# Designing a minibinder against a DUF6950 domain-containing protein

Target sequence: MLIKKTDWNILLDEFIAKNRFKGFAWGSWDCCKFSNACIKSMTGKDLIPKQLKWKTEAEAMRSIKEYGKTLSKSIAKACKEKGVMQVDKAFMQKGDLVVYKEESELVGISDGFKVLTPSDDMVVAKQNVEIISVWRVSNG

Starting binder: SVARRERRLAEKLAYLVVRREDLIAQLNAVESSPDAGSPLNQEIISRLRRILDINAAHYPPILAEYERLRAERARGGGDQ

The predicted pose of the binder on its target:
């Protein structure tokens, strides 16, 4: 069961500030690993099951397919196992885990309006994404 | 290109300046509130100061890389 710490809001801000200029890397700082690290900063615990590891794009895609077939379904499965509840995407708020689509499915963390995700050389805030689902960690 | 990398670094420096001002504004708002002395607000103040320190720590290495690329371009050396 994932539960937000009392100070989760500013803990997330501190984590983002520390890692703002860290660039994308499969297996360590991709959209899934970044999102998991943000959740860990707010809760102290991982969303992603410990046995799921990857170092390349191909390994990541294979892990997703084996775990839940698609990223969207894999995120839903992990969220259900950890007590993270789906919320109506119209009510997205800071700290929410956001599954969205560009050419492929992606995941990030809402800053309240935009979706944070790693890019080449920094964490960027994406606007006007096609949201698939939104997931919120309980406050307790 | 070298020019694109230089521009990206300048953008990062500009972001850090704006972020610093925003963090200072947030800090001033909490410090000037009637309940600034409460344990909760003292913790928020402490964390905001830590975030300011983190933000400030990013600046020198980015500035150094920016200045290095500018000097490299001034000599006509191309990482084009």
């Amino acid at each position: 069961m994932l539960i937000k710490k009392t100070d989760w809001n500013i803990l997330l801000d501190e984590f983002i500030a520390k890692n703002r200029f860290k660039g994308f890397a499969w297996g360590s700082w991709d959209c899934c690993k970044f999102s998991n690290a943000c959740i860990k900063s707010m809760t102290g615990k991982d969303l992603i099951p410990k046995q799921l590891k990857w170092k390349t794009e191909a390994e990541a895609m294979r892990s997703i397919k084996e775990y839940g077939k698609t990223l969207s379904k894999s995120i839903a499965k992990a969220c259900k196992e950890k007590g993270v509840m789906q919320v109506d995407k119209a009510f997205m708020q800071k700290g929410d885990l956001v599954v969205y689509k560009e050419e492929s499915e992606l995941v990030g963390i809402s800053d309240g309006f935009k979706v944070l995700t790693p890019s080449d050389d920094m964490v960027v805030a994406k606007q006007n994404v096609e949201i698939i689902s939104v997931w919120r960690v309980s406050n307790g | 290109s070298v020019a694109r990398r230089e521009r990206r670094l300048a953008e990062k420096l500009a972001y850090l300046v704006v972020r610093r001002e925003d963090l200072i504004a947030q800090l001033n708002a909490v410090e000037s509130s009637p309940d600034a002395g409460s344990p909760l607000n003292q913790e928020i103040i402490s964390r905001l100061r830590r975030i300011l320190d983190i933000n400030a720590a990013h600046y020198p290495p980015i500035l150094a890389e920016y200045e290095r690329l500018r000097a490299e371009r001034a000599r006509g050396g191309g990482d084009q």

All structures and binding effects described here were computed, and none was measured in an experiment.

## Helix 2 and its neighbours on helix 1

R47M, on the binder's second helix, probably made a worse binder than the starting design. The arginine had formed salt bridges with the target's D7 and E14 while lying against I10 and L11. Methionine kept only the I10 contact, which suggested that a greasy chain could not replace a residue serving both the acidic and hydrophobic parts of this surface.

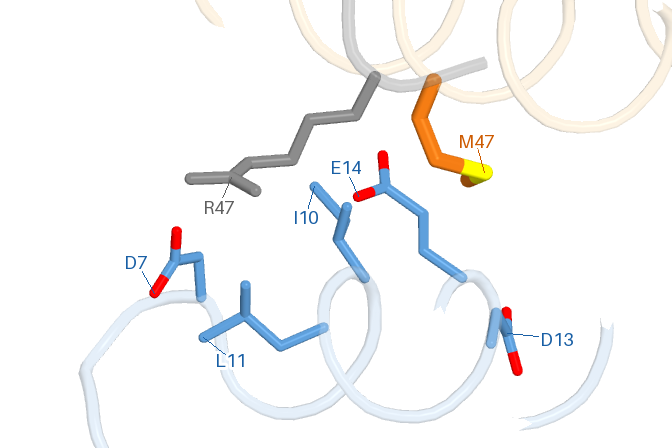
R47M near target D7, I10, L11, D13 and E14, with the old side chain in gray, the new one in orange and the target's residues in blue. Dashes in these pictures mark polar contacts in a single prediction; a bond that most other predictions lack is treated as absent in the text.

For R8Y/I54V, the prediction was much worse binding. The binder's R8, on helix 1, had paired with target D121, and I54, on helix 2, had rested on target A17 and K18. The variant could not be placed reliably on the target. Either the lost charge or the shorter hydrophobic side chain could have been responsible.

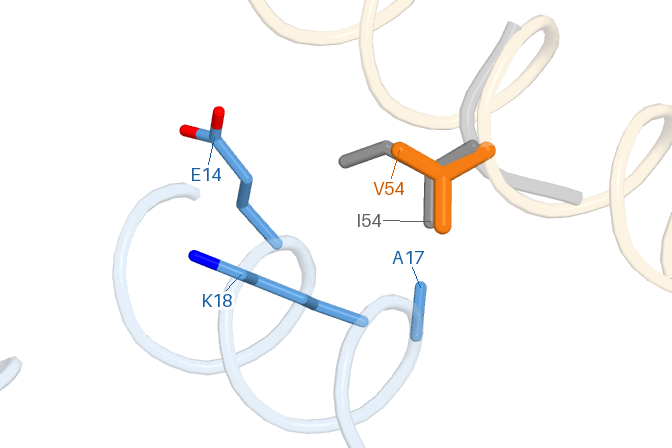
I54V beside target E14, A17 and K18.

The K12Y/I54F variant also lost a great deal of predicted affinity and had no dependable binding mode. The binder's K12, on helix 1, had laid its chain against target F21 and formed a salt bridge with D121, which tyrosine cannot do. Phenylalanine may also have been too bulky at position 54, but the two effects were inseparable.

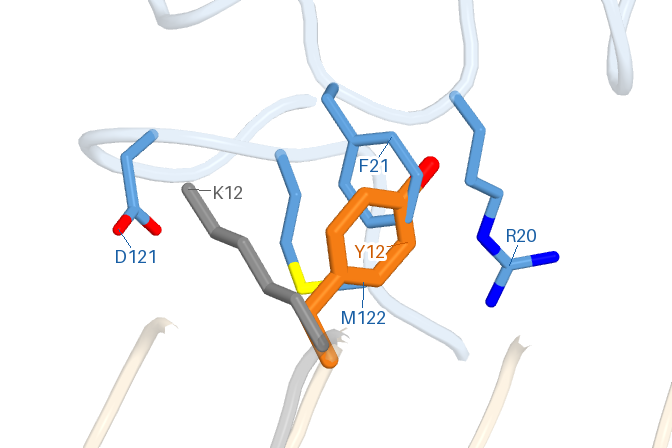
K12Y, with the variant laid onto the earlier design's pose, near target R20, F21, D121 and M122.

Against the target, L16V/I51R was expected to perform worse than the incumbent, still the starting design. On helix 1, valine touched target F21 as leucine had. On helix 2, I51 had covered target I10, D13 and E14, whereas arginine engaged only D13, with a salt bridge. Trading hydrophobic coverage for an ion pair was the likelier cost, though the smaller valine may have contributed.

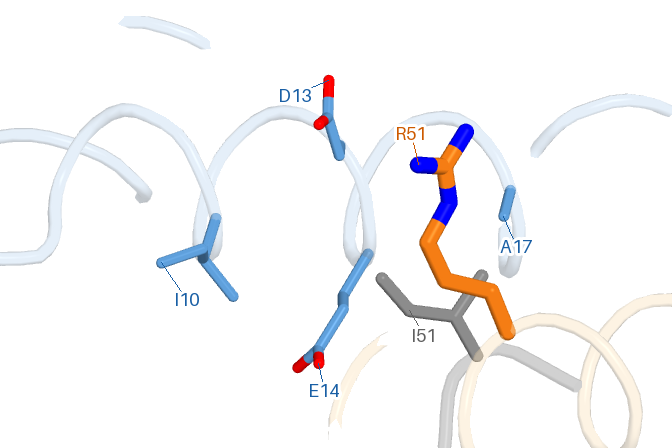
I51R among target I10, D13, E14 and A17.

R50Q/I54K was probably a far poorer binder, and its position on the target was uncertain. Glutamine removed the charge that had paired the binder's R50, on helix 2, with target E14. Lysine put a positive charge where I54 had met target A17 and K18, inviting repulsion from the latter. Every variant altering I54 had now fared badly, though always with a second substitution present.

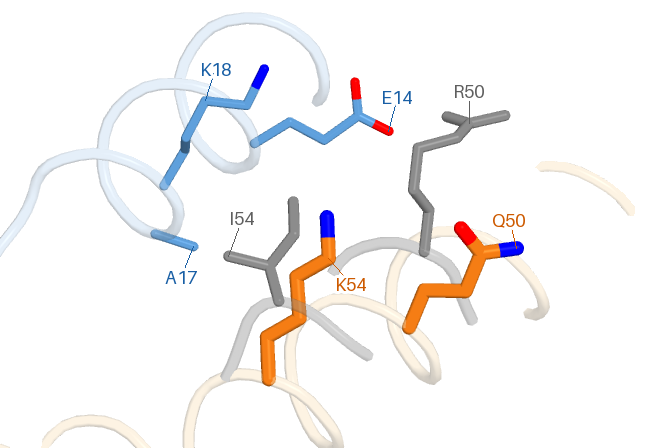
I54K and R50Q near target E14, A17 and K18.

The computed verdict on R8K/R47H was little or no change. Lysine only grazed target D120 and D121, losing the salt bridge R8 had made. Histidine gave up the bridges to target D7 and E14, but kept contact with I10 and hydrogen-bonded to D13. That polar contact, which methionine had lacked, may have compensated. The starting design remained the incumbent.

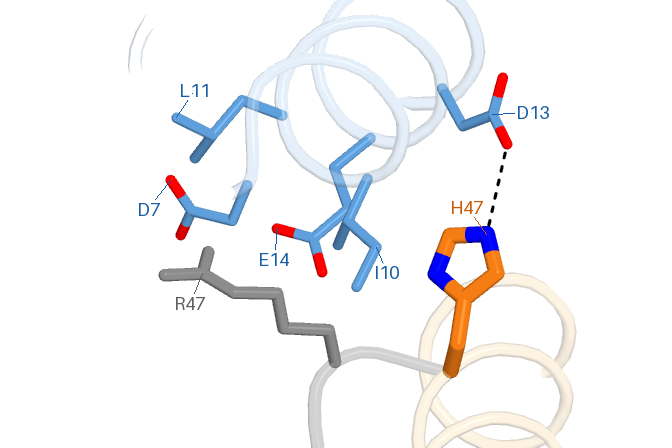
R47H near target D7, I10, L11, D13 and E14.

## Around the target's I10 and F21

The I51M/I62F variant gained predicted affinity and became the incumbent. Methionine kept the contacts with target I10, D13 and E14 and reached A17 as well. Farther along helix 2, phenylalanine met target F21 as isoleucine had, now offering one aromatic ring to another. Meanwhile the binder's I54 lost touch with target A17, and H58 lost its hydrogen bond to that residue's backbone. Better hydrophobic packing plausibly outweighed those losses, but this pair alone could not show which substitution mattered.

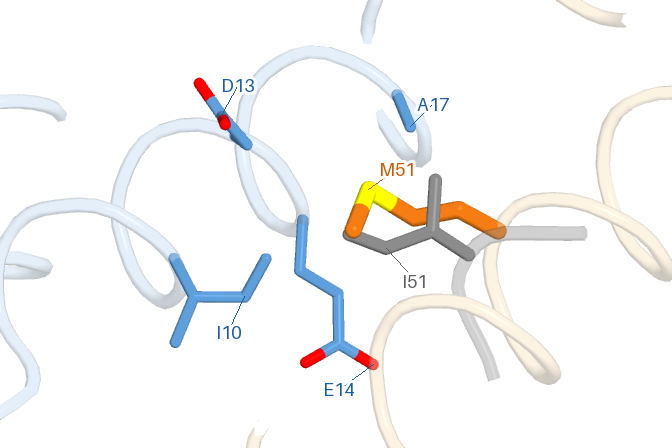
I51M among target I10, D13, E14 and A17.

K12R/L48H was modelled as binding far less well than the new incumbent. Arginine stayed on target F21 but exchanged the salt bridge with D121 for a hydrogen bond to its backbone. On helix 2, L48 had leaned on target I10, whereas histidine found no lasting partner. The neighbouring R47 also lost target L11 and its bridge to E14. Although the binder's I54 and H58 regained their A17 contacts, both ends of the interface appeared to have weakened.

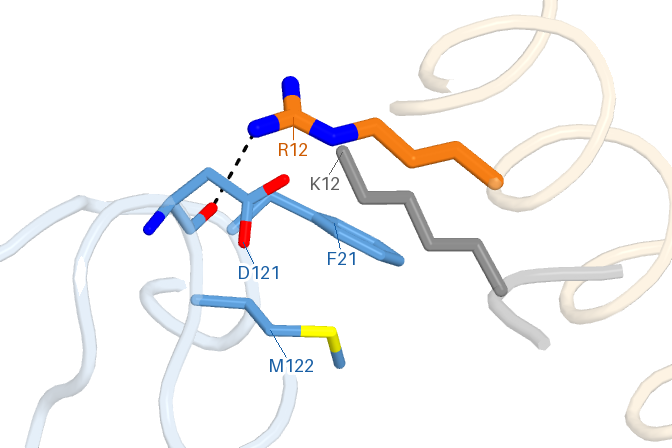
K12R beside target F21, D121 and M122.

R50A/M51P was likely a much worse binder, with no trustworthy complex predicted. Alanine removed the bridge to target E14, and proline replaced the side chain spanning target I10, D13, E14 and A17. Proline lacks the amide hydrogen needed within a helix, so distortion of helix 2 was the natural suspect.

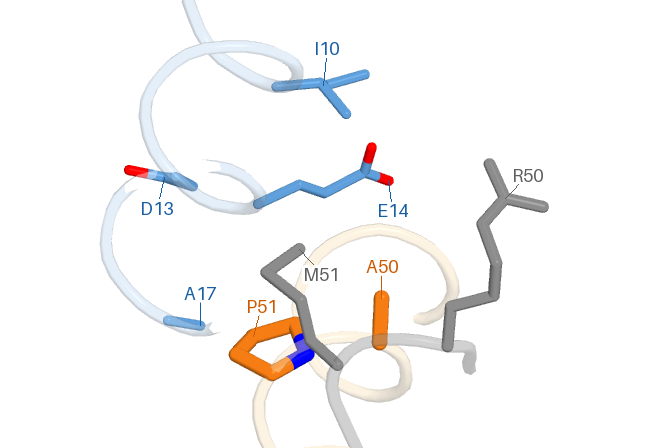
M51P and R50A near target I10, D13, E14 and A17.

For H58L, the computed call was worse. Leucine at this helix 2 position still touched target F21, and the only contact lost was the distant salt bridge from the binder's R8 to target D121. The local contacts offered little explanation, but a more hydrophobic residue beside F21 was not automatically an improvement.

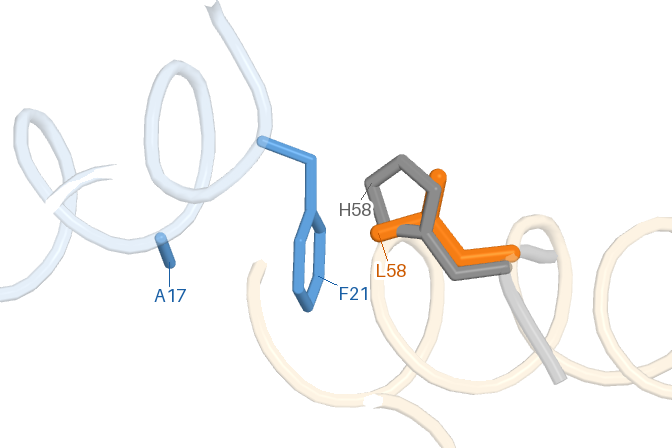
H58L beside target A17 and F21.

The L16I/I44T variant roughly kept its predicted affinity and was not carried forward. Isoleucine preserved the contact with target F21, while threonine, on helix 2, let go of target I10. The binder's L48 also left I10, and R47 lost L11 and its bridge to E14. In exchange, the binder's Y15 reached target M122, and I54 met E14 and A17. These gains and losses may have cancelled.

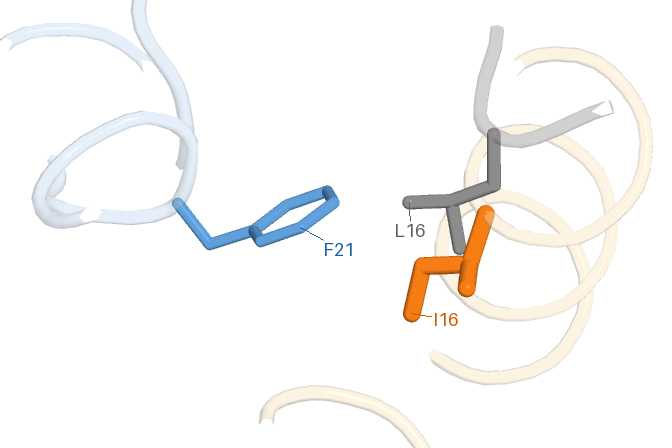
L16I beside target F21.

## The target's acidic residues and the packing between them

R8K/Q26H was predicted to outperform the incumbent and took its place. In the incumbent, R8 had bridged both D120 and D121 of the target, whereas lysine bridged only D120. Position 26, on helix 1, had no persistent contact with the target as either glutamine or histidine. The contacts did not explain the gain, and neither substitution could be credited alone.

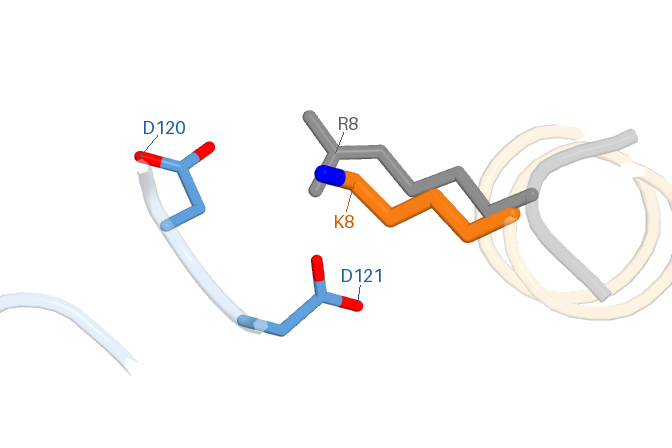
R8K beside target D120 and D121.

L48N/R50V was probably a far weaker binder. Asparagine abandoned target I10, and valine touched target E14 without being able to form a salt bridge. The binder's I44 also left I10, and R47 lost its packing against L11 and E14, while I54 and H58 recovered their A17 contacts. As with L48H, a polar residue at position 48 accompanied a large loss, suggesting that leucine helped seat this part of the helix.

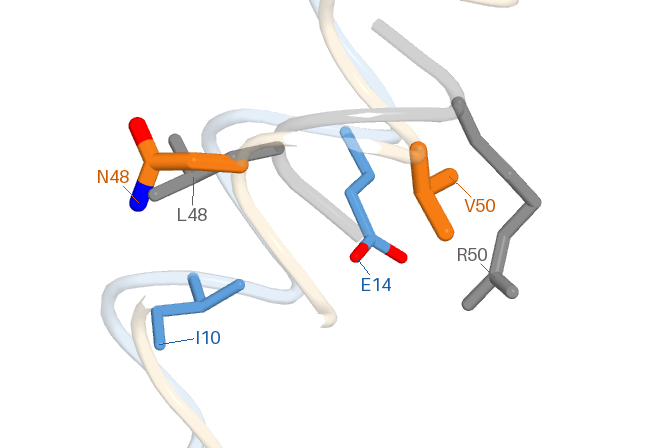
R50V and L48N near target I10 and E14.

The prediction for M51I, a return to the original residue, was no real difference, so methionine stayed. Isoleucine covered target I10, D13 and E14 but not A17, which the binder's I54 and H58 picked up again. R47 regained its bridge to target D7 but packed less against E14, and I44 left I10. Either hydrophobic residue seemed to serve, hinting that the earlier I51M/I62F gain owed more to F62.

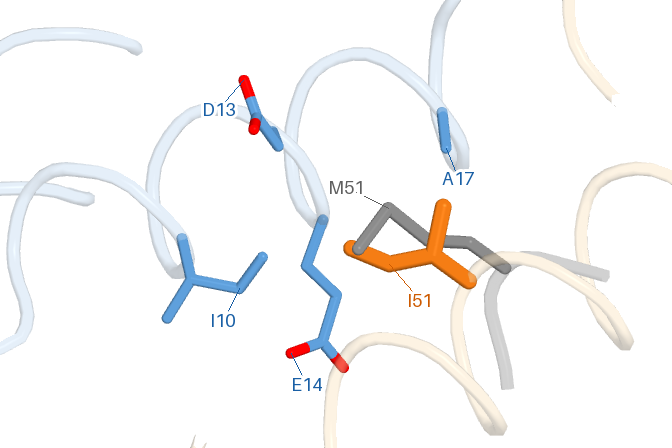
M51I among target I10, D13, E14 and A17.

The K12R/L69A variant lost affinity in the model. This time arginine kept both the target F21 contact and the D121 salt bridge, and added a hydrogen bond to the D121 backbone. Position 69, on helix 2, did not engage the target before or after. The contacts thus gave no reason for the decline. Alanine may have loosened the binder's own fold, although K12R had now appeared in two poorer variants.

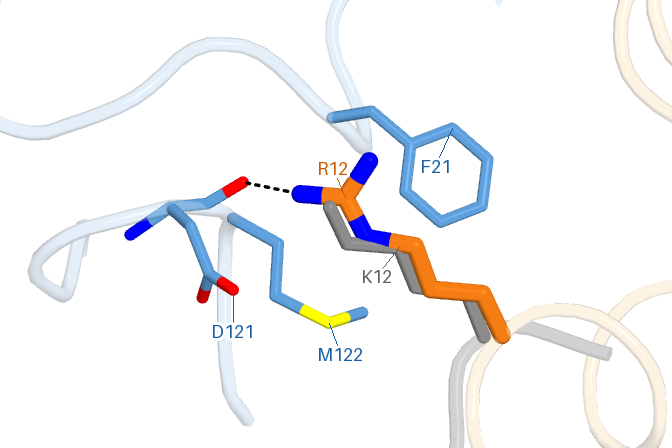
K12R near target F21, D121 and M122.

Against the target, R47K was expected to do far worse than the incumbent, despite conserving charge. Arginine had lain across target I10, L11 and E14, forming a salt bridge with E14. Lysine kept I10 but turned to bridge D13, close to the target's positively charged K94. The binder's L48 and M51 both lost I10, and added packing by K12, R50 and I54 did not make up for it. Histidine had also engaged D13, in a neutral variant, so repulsion from K94 and the uncovering of I10 were the more plausible causes.

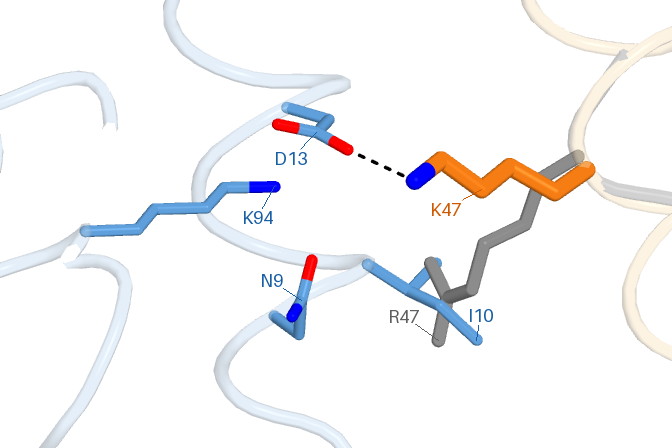
R47K, with the old binder laid onto the new pose, near target N9, I10, D13 and K94.

R50T probably made a better binder, and it became the incumbent. Threonine gave up the salt bridge with target E14 and only brushed that residue. Elsewhere, the binder's K12 gained contact with target M122, and E43 with D7. With R47 already pairing with E14, a second arginine may have been redundant, and a smaller residue may have let the binder settle differently. This cast suspicion on the accompanying substitutions in the earlier R50Q, R50A and R50V variants.

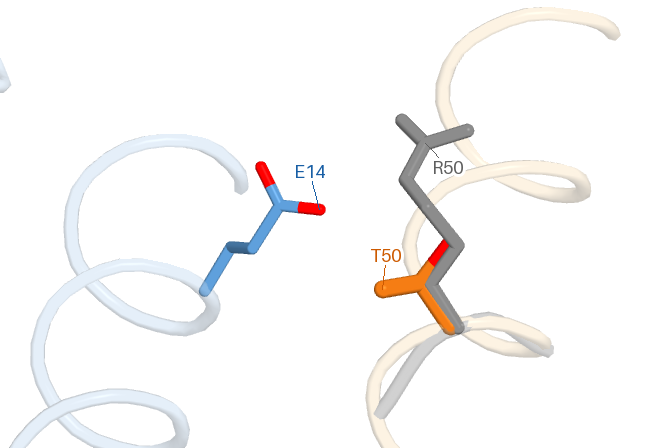
R50T beside target E14.

For L16G/E43R, the computed outcome was far worse, and the variant found no convincing placement. The binder's E43, on helix 2, had sat against the like-charged target D7, so arginine might have been expected to help. Glycine, however, removed the side chain touching target F21 and tends to destabilize helices. That may have masked any benefit, leaving the effect of the charge reversal unknown.

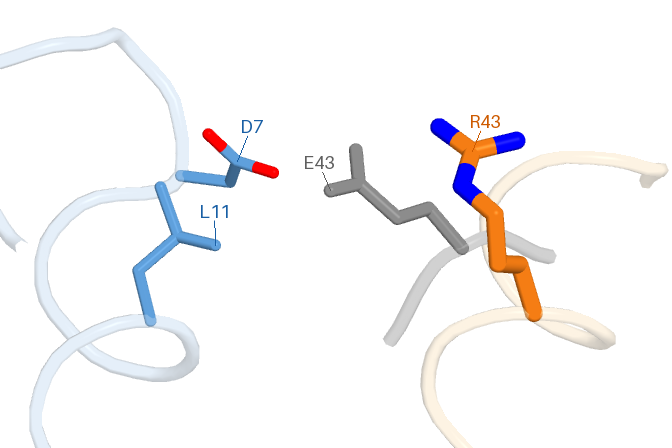
E43R near target D7 and L11.

## The whole interface

The best design carried R8K/Q26H/R50T/I51M/I62F. It was predicted to bind far better than the starting design, with a confidently modelled interface.

Final binder: SVARRERKLAEKLAYLVVRREDLIAHLNAVESSPDAGSPLNQEIISRLRTMLDINAAHYPPFLAEYERLRAERARGGGDQ

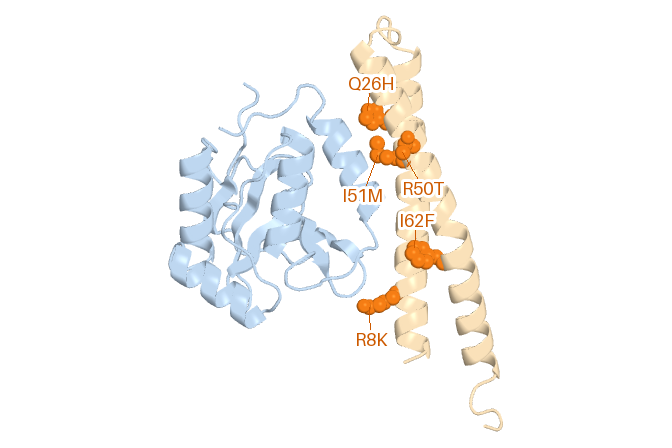
The final complex, with the target in pale blue, the binder in pale orange and the side chains that differ from the start as orange spheres.

The predictions favored a binder that covered two hydrophobic features of the target, I10 and F21. Around target I10, that meant leucine at binder position 48 and methionine or isoleucine at 51, with I44 more dispensable. Arginine was the best-supported choice at 47, where it spanned target I10 and L11 and paired with E14, although histidine was tolerated alongside R8K. Threonine was preferred to arginine at 50, and the binder's I54, against target K18, appeared worth keeping.

Around target F21, the models favored leucine or isoleucine at binder position 16, histidine at 58 and probably phenylalanine at 62. The binder's Y15, never varied, also touched F21 and hydrogen-bonded to target R20. Lysines at binder positions 8 and 12 supplied positive charge for target D121.

The predictions argued against methionine or lysine at 47 and leucine at 58. Less directly, because they came in pairs, they discouraged polar residues at 48, arginine or proline at 51, glycine at 16 and changes to K12 or I54. An added salt bridge was no guarantee of better predicted binding, particularly when it came at the expense of covering target I10.